# Editing a minibinder against phosphoglycerate mutase

The target is phosphoglycerate mutase from Paenibacillus elgii: MQTIYLIRHAQATGQGPDAALTPQGEVQAAILADLLHAFPVDAVVSSPYLRAMQTIRPLAQRAGLSVTTDDRLQERVLSTLDLPNWRDLLKRSFEEPDWSAEGGESGRTAMNRGVSVLRDILRTEGQRHIAVVTHGNLMTLMLQAFDSSFGYDRWERLANPDVYRLLFDQGQFQRLDRLEMTQSP

The starting design is a 64-residue minibinder: MSEIERILKDMNEEELRKLFDELYAGFRKRGMSEEAARRKINELVEIARRVAGLPNLKYDFERH

Here is the predicted structure of the unmutated complex.
């Protein structure tokens, strides 16, 4: 049985690849490490964006784990334009998986690249408890692949950070749940 | 010194209040009860009093 801890990064200063965590985000990352210390995390795969790596660094350092980056975990690109109606477009993108805004990824394209990371992880021998760090939009699409109730409303309810636990048996999805913030190591 | 203690040590009172505002909101968003979220924030306030040298630091949950 393998467990994947799918993680949205903590509060950050911006959306660019070099945007760092806020001081609040740094405290959130420390609290996340305390939460995840209760579990035998043995591998970490992260978006290469600074805020994602910073989010998991406290856990990785405490557990003596290196952080592997994977470009497929980068945030979903909704559009290359700065659109004032982006929330309407985002909602549409969850409902119409092959539709994309100008310059953006369709929901299906983003979902497929995120899920492909999970498939590669599940094929890796000796990894049983894997932390996977990504961003809110992509995280929601990855969860939607296993539970169709994930869409715009669930995206809107995500916190920074947020953690969903996905359980697999012999590579087959079993269940998922949201990990509670108050669990201590 | 824990990582949380290290971060809090260098923050002033205004920075700490902003931090606690954001942490409280996040706890509530993730489904923590009001009672549990207040307890967690009060634990962080006690840590900040000690490590930041602010023994009279107070956090007003009703400020919003």

Every structure and every effect on binding described here comes from a computer prediction rather than a measurement.

1. The first variant carries I7V, in the binder's first helix, where the isoleucine rests against target E26 and V27. By the model's reckoning it is a stronger binder than the starting design, and the edit is kept. Valine holds both contacts and adds target P23. It is still branched and hydrophobic but one carbon shorter, which probably lets the two helices fit more closely.

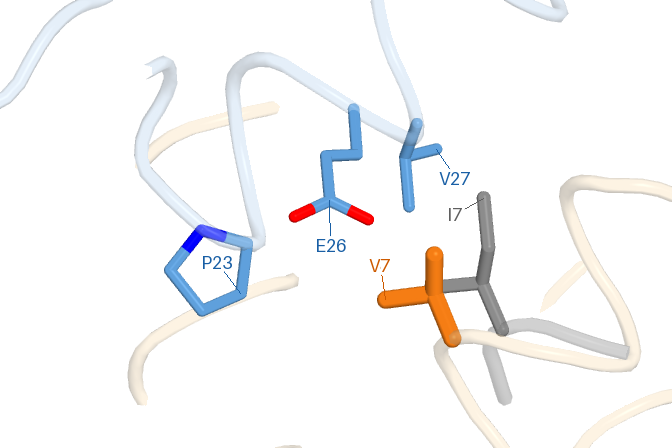
Binder edit I7V beside target P23, E26 and V27, with the old side chain in gray, the new one in orange and the target's residues in blue. Here and below, any dashes link polar atoms that lie close in one sampled model; the text follows the consensus of the predictions, so the two can differ.

2. R30M changes an arginine in the second helix that touches target A159 and M181, makes a salt bridge with D162 and hydrogen bonds to the L179 backbone, while lying near the like charge of R178. Incorporating R30M is predicted to boost affinity, so it is carried forward. Methionine gives up those polar bonds and sits against target A159, P161 and M181. Elsewhere, binder M11 and L19 reach target P23, binder K29 gains a backbone hydrogen bond with target R178, and binder F27 leaves target M181. Relieving the repulsion and filling a largely nonpolar patch seem to outweigh the salt bridge.

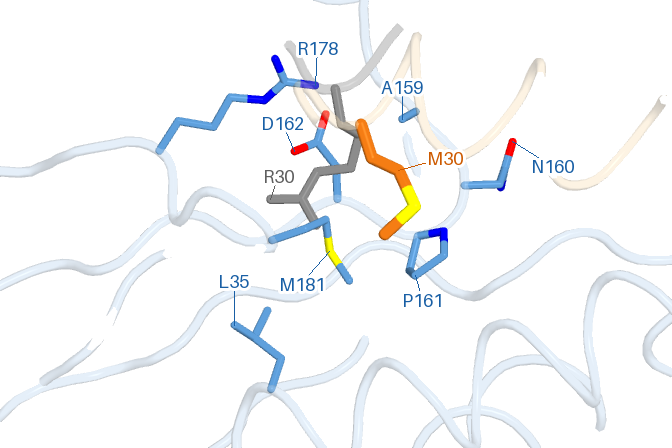
Binder edit R30M among target L35, A159, N160, P161, D162, R178 and M181.

3. E43R reverses a charge in the third helix, at a glutamate with no stable contact with the target. The modelled interaction is badly undermined, and the edit is dropped. Arginine finds no partner either, but binder L19 loses target P23 and binder K40 loses target I31. The effect looks indirect: R43 lies one helical turn from K40 and may repel it, whereas glutamate could have steadied it.

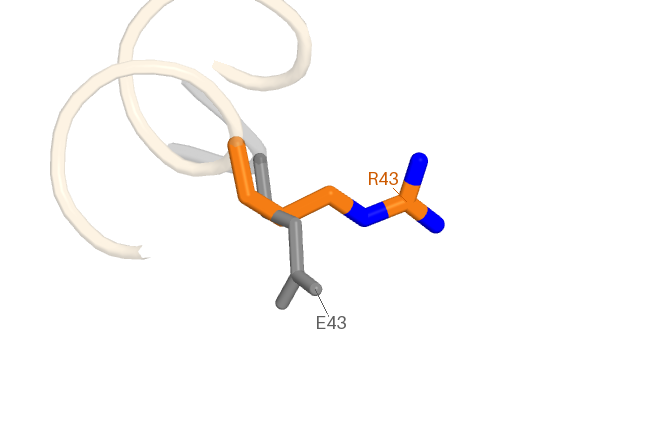
Binder edit E43R, with no target residue near enough to be drawn.

4. L23G removes a second-helix side chain that lies across target Q24 and V27. From what the model says, this likely diminishes binding severely, and the leucine stays. The variant cannot be placed on the target with any confidence. Glycine would both leave a hydrophobic cavity and loosen the helix, and either could explain the loss.

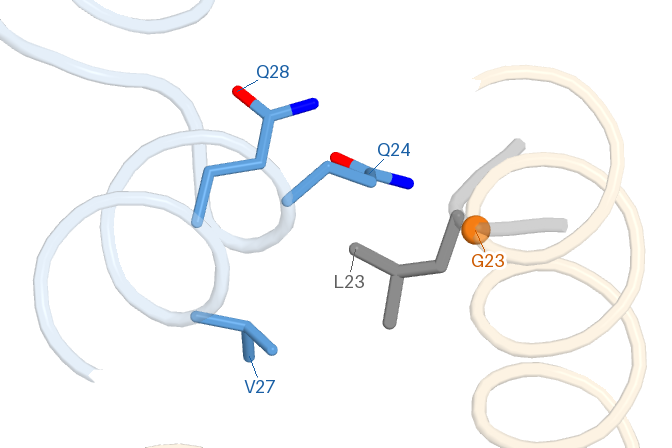
Binder edit L23G facing target Q24, V27 and Q28.

5. I4G and E22D come together. In the first helix I4 touches target A30, and in the second E22 lies against target Q24 and hydrogen bonds to it. The variant is computed to be a far weaker binder than the best design so far, and neither edit is retained. No reliable binding arrangement emerges. Glycine removes the cover over A30 and the shorter aspartate may fall short of Q24, but we cannot apportion the damage.

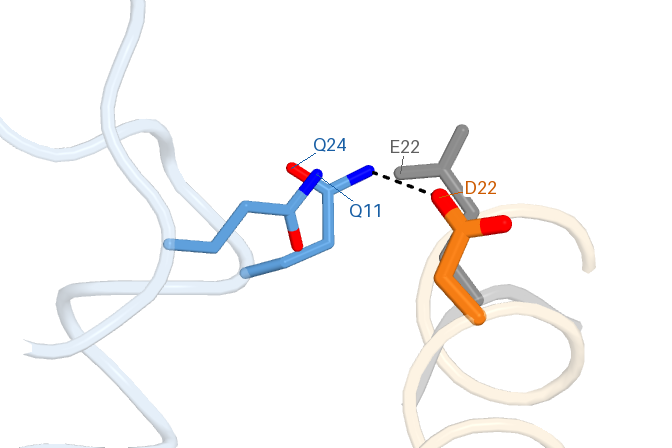
Binder edit E22D, one of the pair, with target Q11 and Q24.

6. A36G trims a third-helix alanine that only grazes target T182. The edit is not expected to alter affinity appreciably, and it is left behind. Glycine makes no lasting contact, so the alanine's methyl group was probably contributing little.

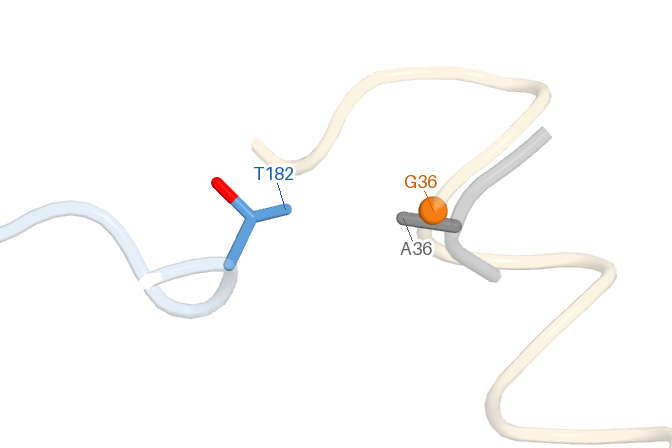
Binder edit A36G near target T182.

7. K40I replaces a third-helix lysine that leans on target I31. With this edit the predicted interaction is reinforced, and the variant becomes the best design so far. Isoleucine keeps the I31 contact, while binder M30 loses target A159. The likely advantage is chemical, since a wholly nonpolar side chain suits I31 better than a flexible one with a charged tip.

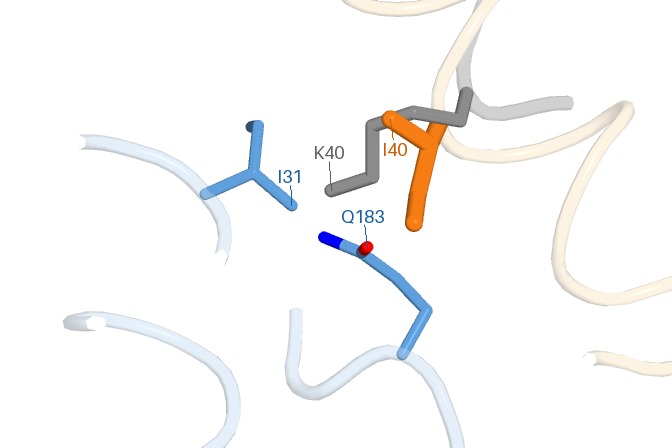
Binder edit K40I with target I31 and Q183.

8. M30Q is paired with R39N. Binder M30 touches target M181 and has a backbone hydrogen bond with target R178, while R39, in the third helix, has no consistent partner. The model suggests the pair greatly diminishes binding, and both are discarded. Glutamine touches target A159 and M181, but neither it nor binder K29 keeps the bond to R178, and N39 makes no steady contact. A polar amide may suit this patch poorly, though asparagine is also a poor helix former and could share the blame.

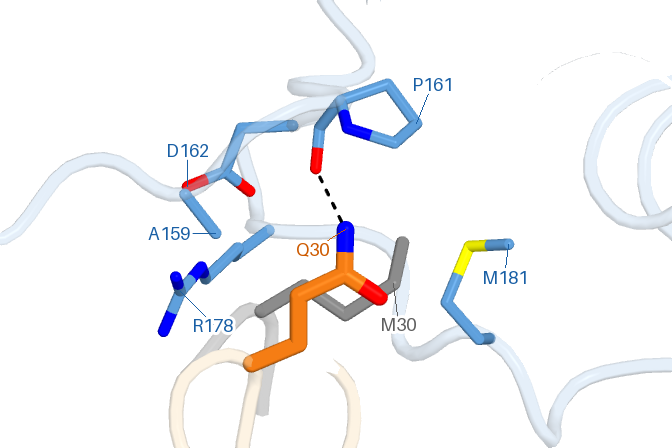
Binder edit M30Q among target A159, P161, D162, R178 and M181.

9. E43R is tried again, now with isoleucine at binder position 40, and the glutamate still has no firm contact with the target. By the model's reckoning this variant is about as good a binder as the best design so far, and it is not adopted. Arginine again stays free of the target. The disappearance of the earlier penalty fits the idea that it came from repulsion with K40.

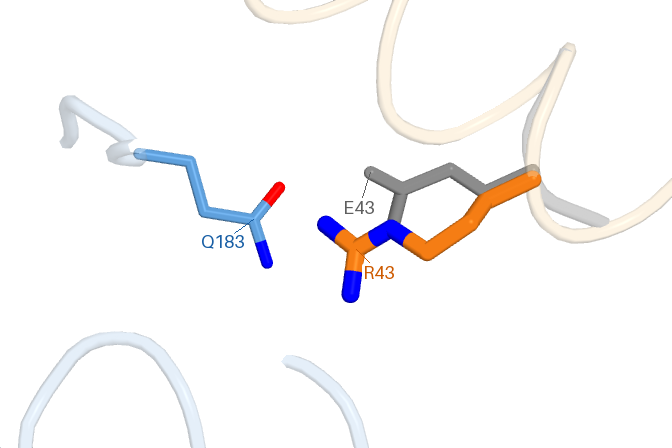
Binder edit E43R near target Q183.

10. A36V and E43R are combined, at two third-helix positions where neither old residue holds a steady contact. Incorporating them is predicted to raise affinity, and both are carried forward. Valine now reaches target T182, while R43 remains unengaged. Because E43R alone was neutral in this same design, the larger side chain at 36 is the probable source of the gain, although valine is never tested by itself.

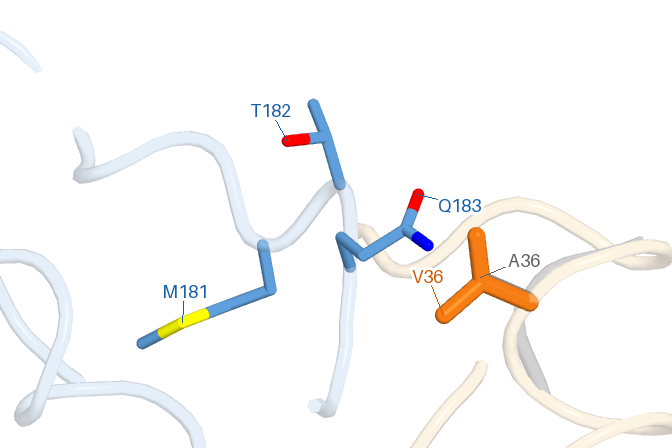
Binder edit A36V beside target M181, T182 and Q183.

11. M11I and M32E alter two binder loops. M11 just brushes target P23, and M32 rests on target L35. The computed interaction is severely undermined, so both methionines stay. The model finds no convincing way to dock this variant. A carboxylate against L35 would be unfavorable, and a branched residue at 11 could strain its loop, so either edit may be responsible.

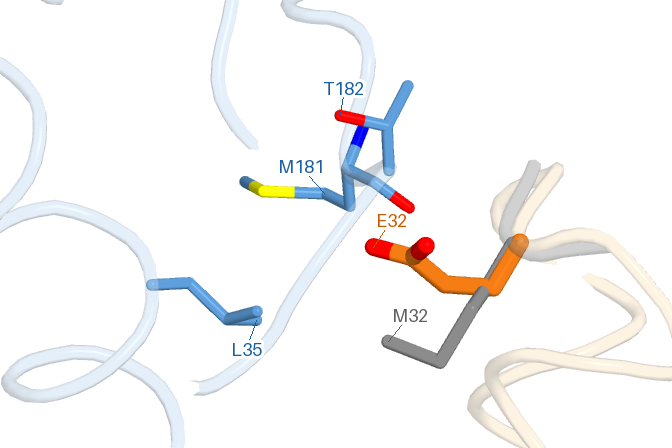
Binder edit M32E, overlaid on the earlier design's pose, with target L35, M181 and T182.

12. R39K exchanges positive residues in the third helix, where the arginine now skims target T182 and Q183. From what the model says, it likely has no real effect on binding, and arginine is retained. Lysine touches target S184 instead. This looks like an edge position where either long, charged side chain will do.

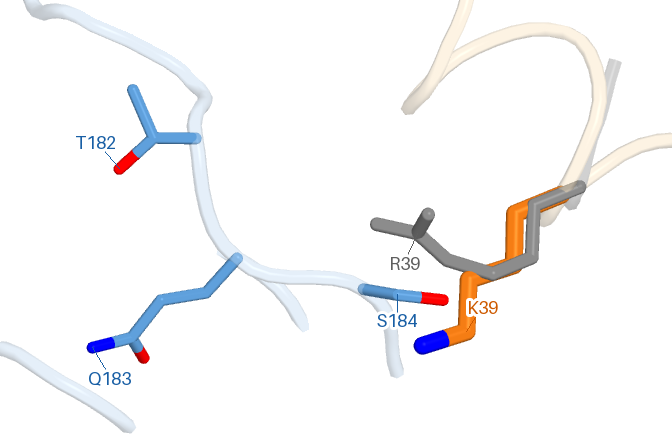
Binder edit R39K alongside target T182, Q183 and S184.

13. E3Y accompanies L19I. In the first helix E3 sits near the like charge of target E26, and in the second L19 touches target Q24. The variant is predicted to be a much weaker binder than the best design so far, and it is set aside. Tyrosine lies against target P58 and Q61 and hydrogen bonds to Q61, while isoleucine keeps Q24. These contacts do not explain the loss, and we cannot tell which edit causes it.

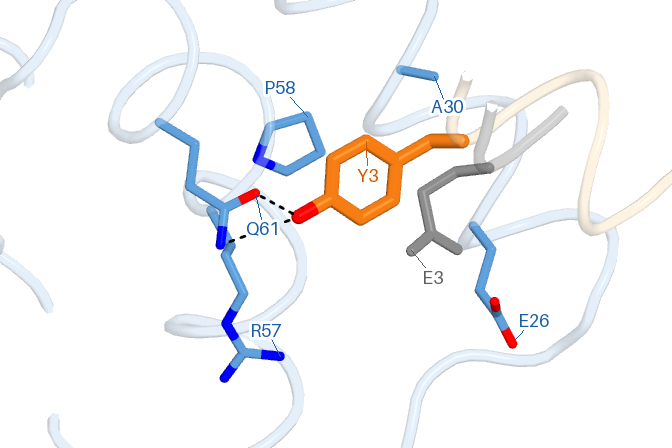
Binder edit E3Y with target E26, A30, R57, P58 and Q61.

14. E22H changes the second-helix glutamate that lies against target Q24. Incorporating it is expected to reduce affinity, so glutamate stays. Histidine keeps Q24 and adds contact and a hydrogen bond with target Q11, but binder L23 loses its hold on Q24. The ring may gain its new partner at the expense of its neighbor's packing.

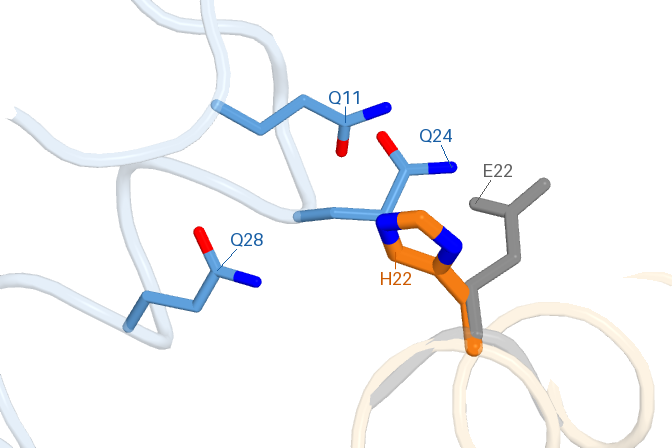
Binder edit E22H with target Q11, Q24 and Q28.

15. L23A and M30I both fall in the second helix. L23 spans target Q24, V27 and Q28, while M30 touches target P161 and M181 and has a backbone hydrogen bond with R178. The predicted interaction is heavily undermined, and neither edit is kept. No trustworthy complex is obtained. Shrinking L23 echoes the glycine result, but the branched isoleucine may also fit poorly where a flexible methionine lay.

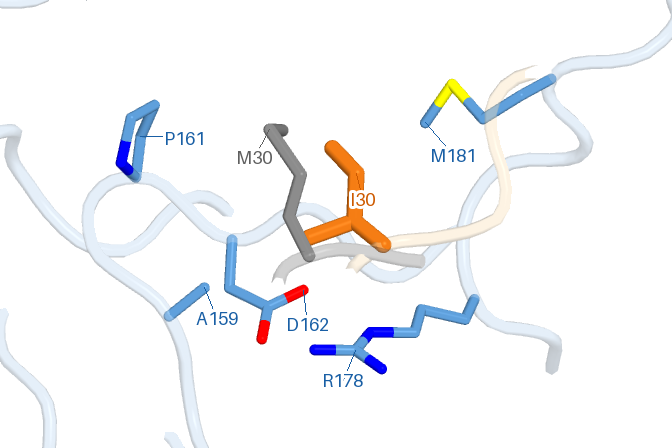
Binder edit M30I among target A159, P161, D162, R178 and M181.

The best design overall is variant 10, which carries I7V, R30M, A36V, K40I and E43R. It has a confidently modelled interface and is predicted to bind far better than the starting design.

Its sequence is: MSEIERVLKDMNEEELRKLFDELYAGFRKMGMSEEVARRIINRLVEIARRVAGLPNLKYDFERH

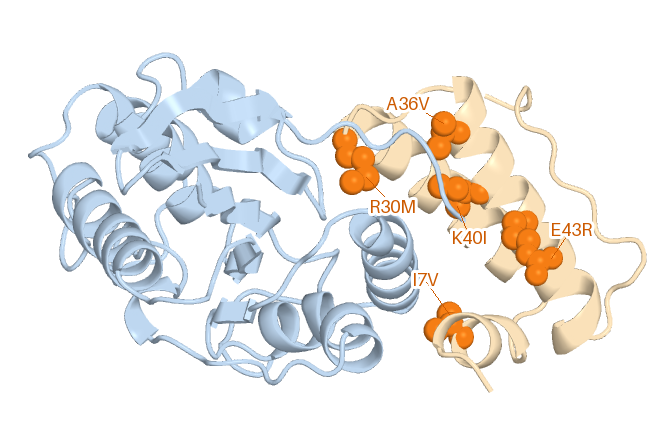
The whole final complex, with the target in pale blue, the binder in pale orange and the side chains that differ from the start as orange spheres.

For this target, the predictions favor nonpolar cover along the helix from P23 to L35. The binder supplies a compact valine at 7, a full-sized leucine at 23 over target Q24, V27 and Q28, and an isoleucine at 40 that shares target I31 with binder F27. Binder I4, L44 and M32 cover target A30, V27 and L35, respectively. On the neighboring patch, the predictions favor methionine at binder position 30 against target P161 and M181, and probably valine at 36 against target T182. Binder K29, never edited, hydrogen bonds to the target backbone at E156 and L158.

At the edges, glutamate is the best residue tried at binder position 22, and position 39 accepts arginine or lysine. The predictions argue against shrinking L23, placing arginine at 30 beside target R178, and combining positive charges at binder positions 40 and 43. Polar replacements for M30 and M32 are also suspect, though they were tried only alongside other edits. An extra hydrogen bond is no assurance of better predicted binding, especially if it disturbs existing packing.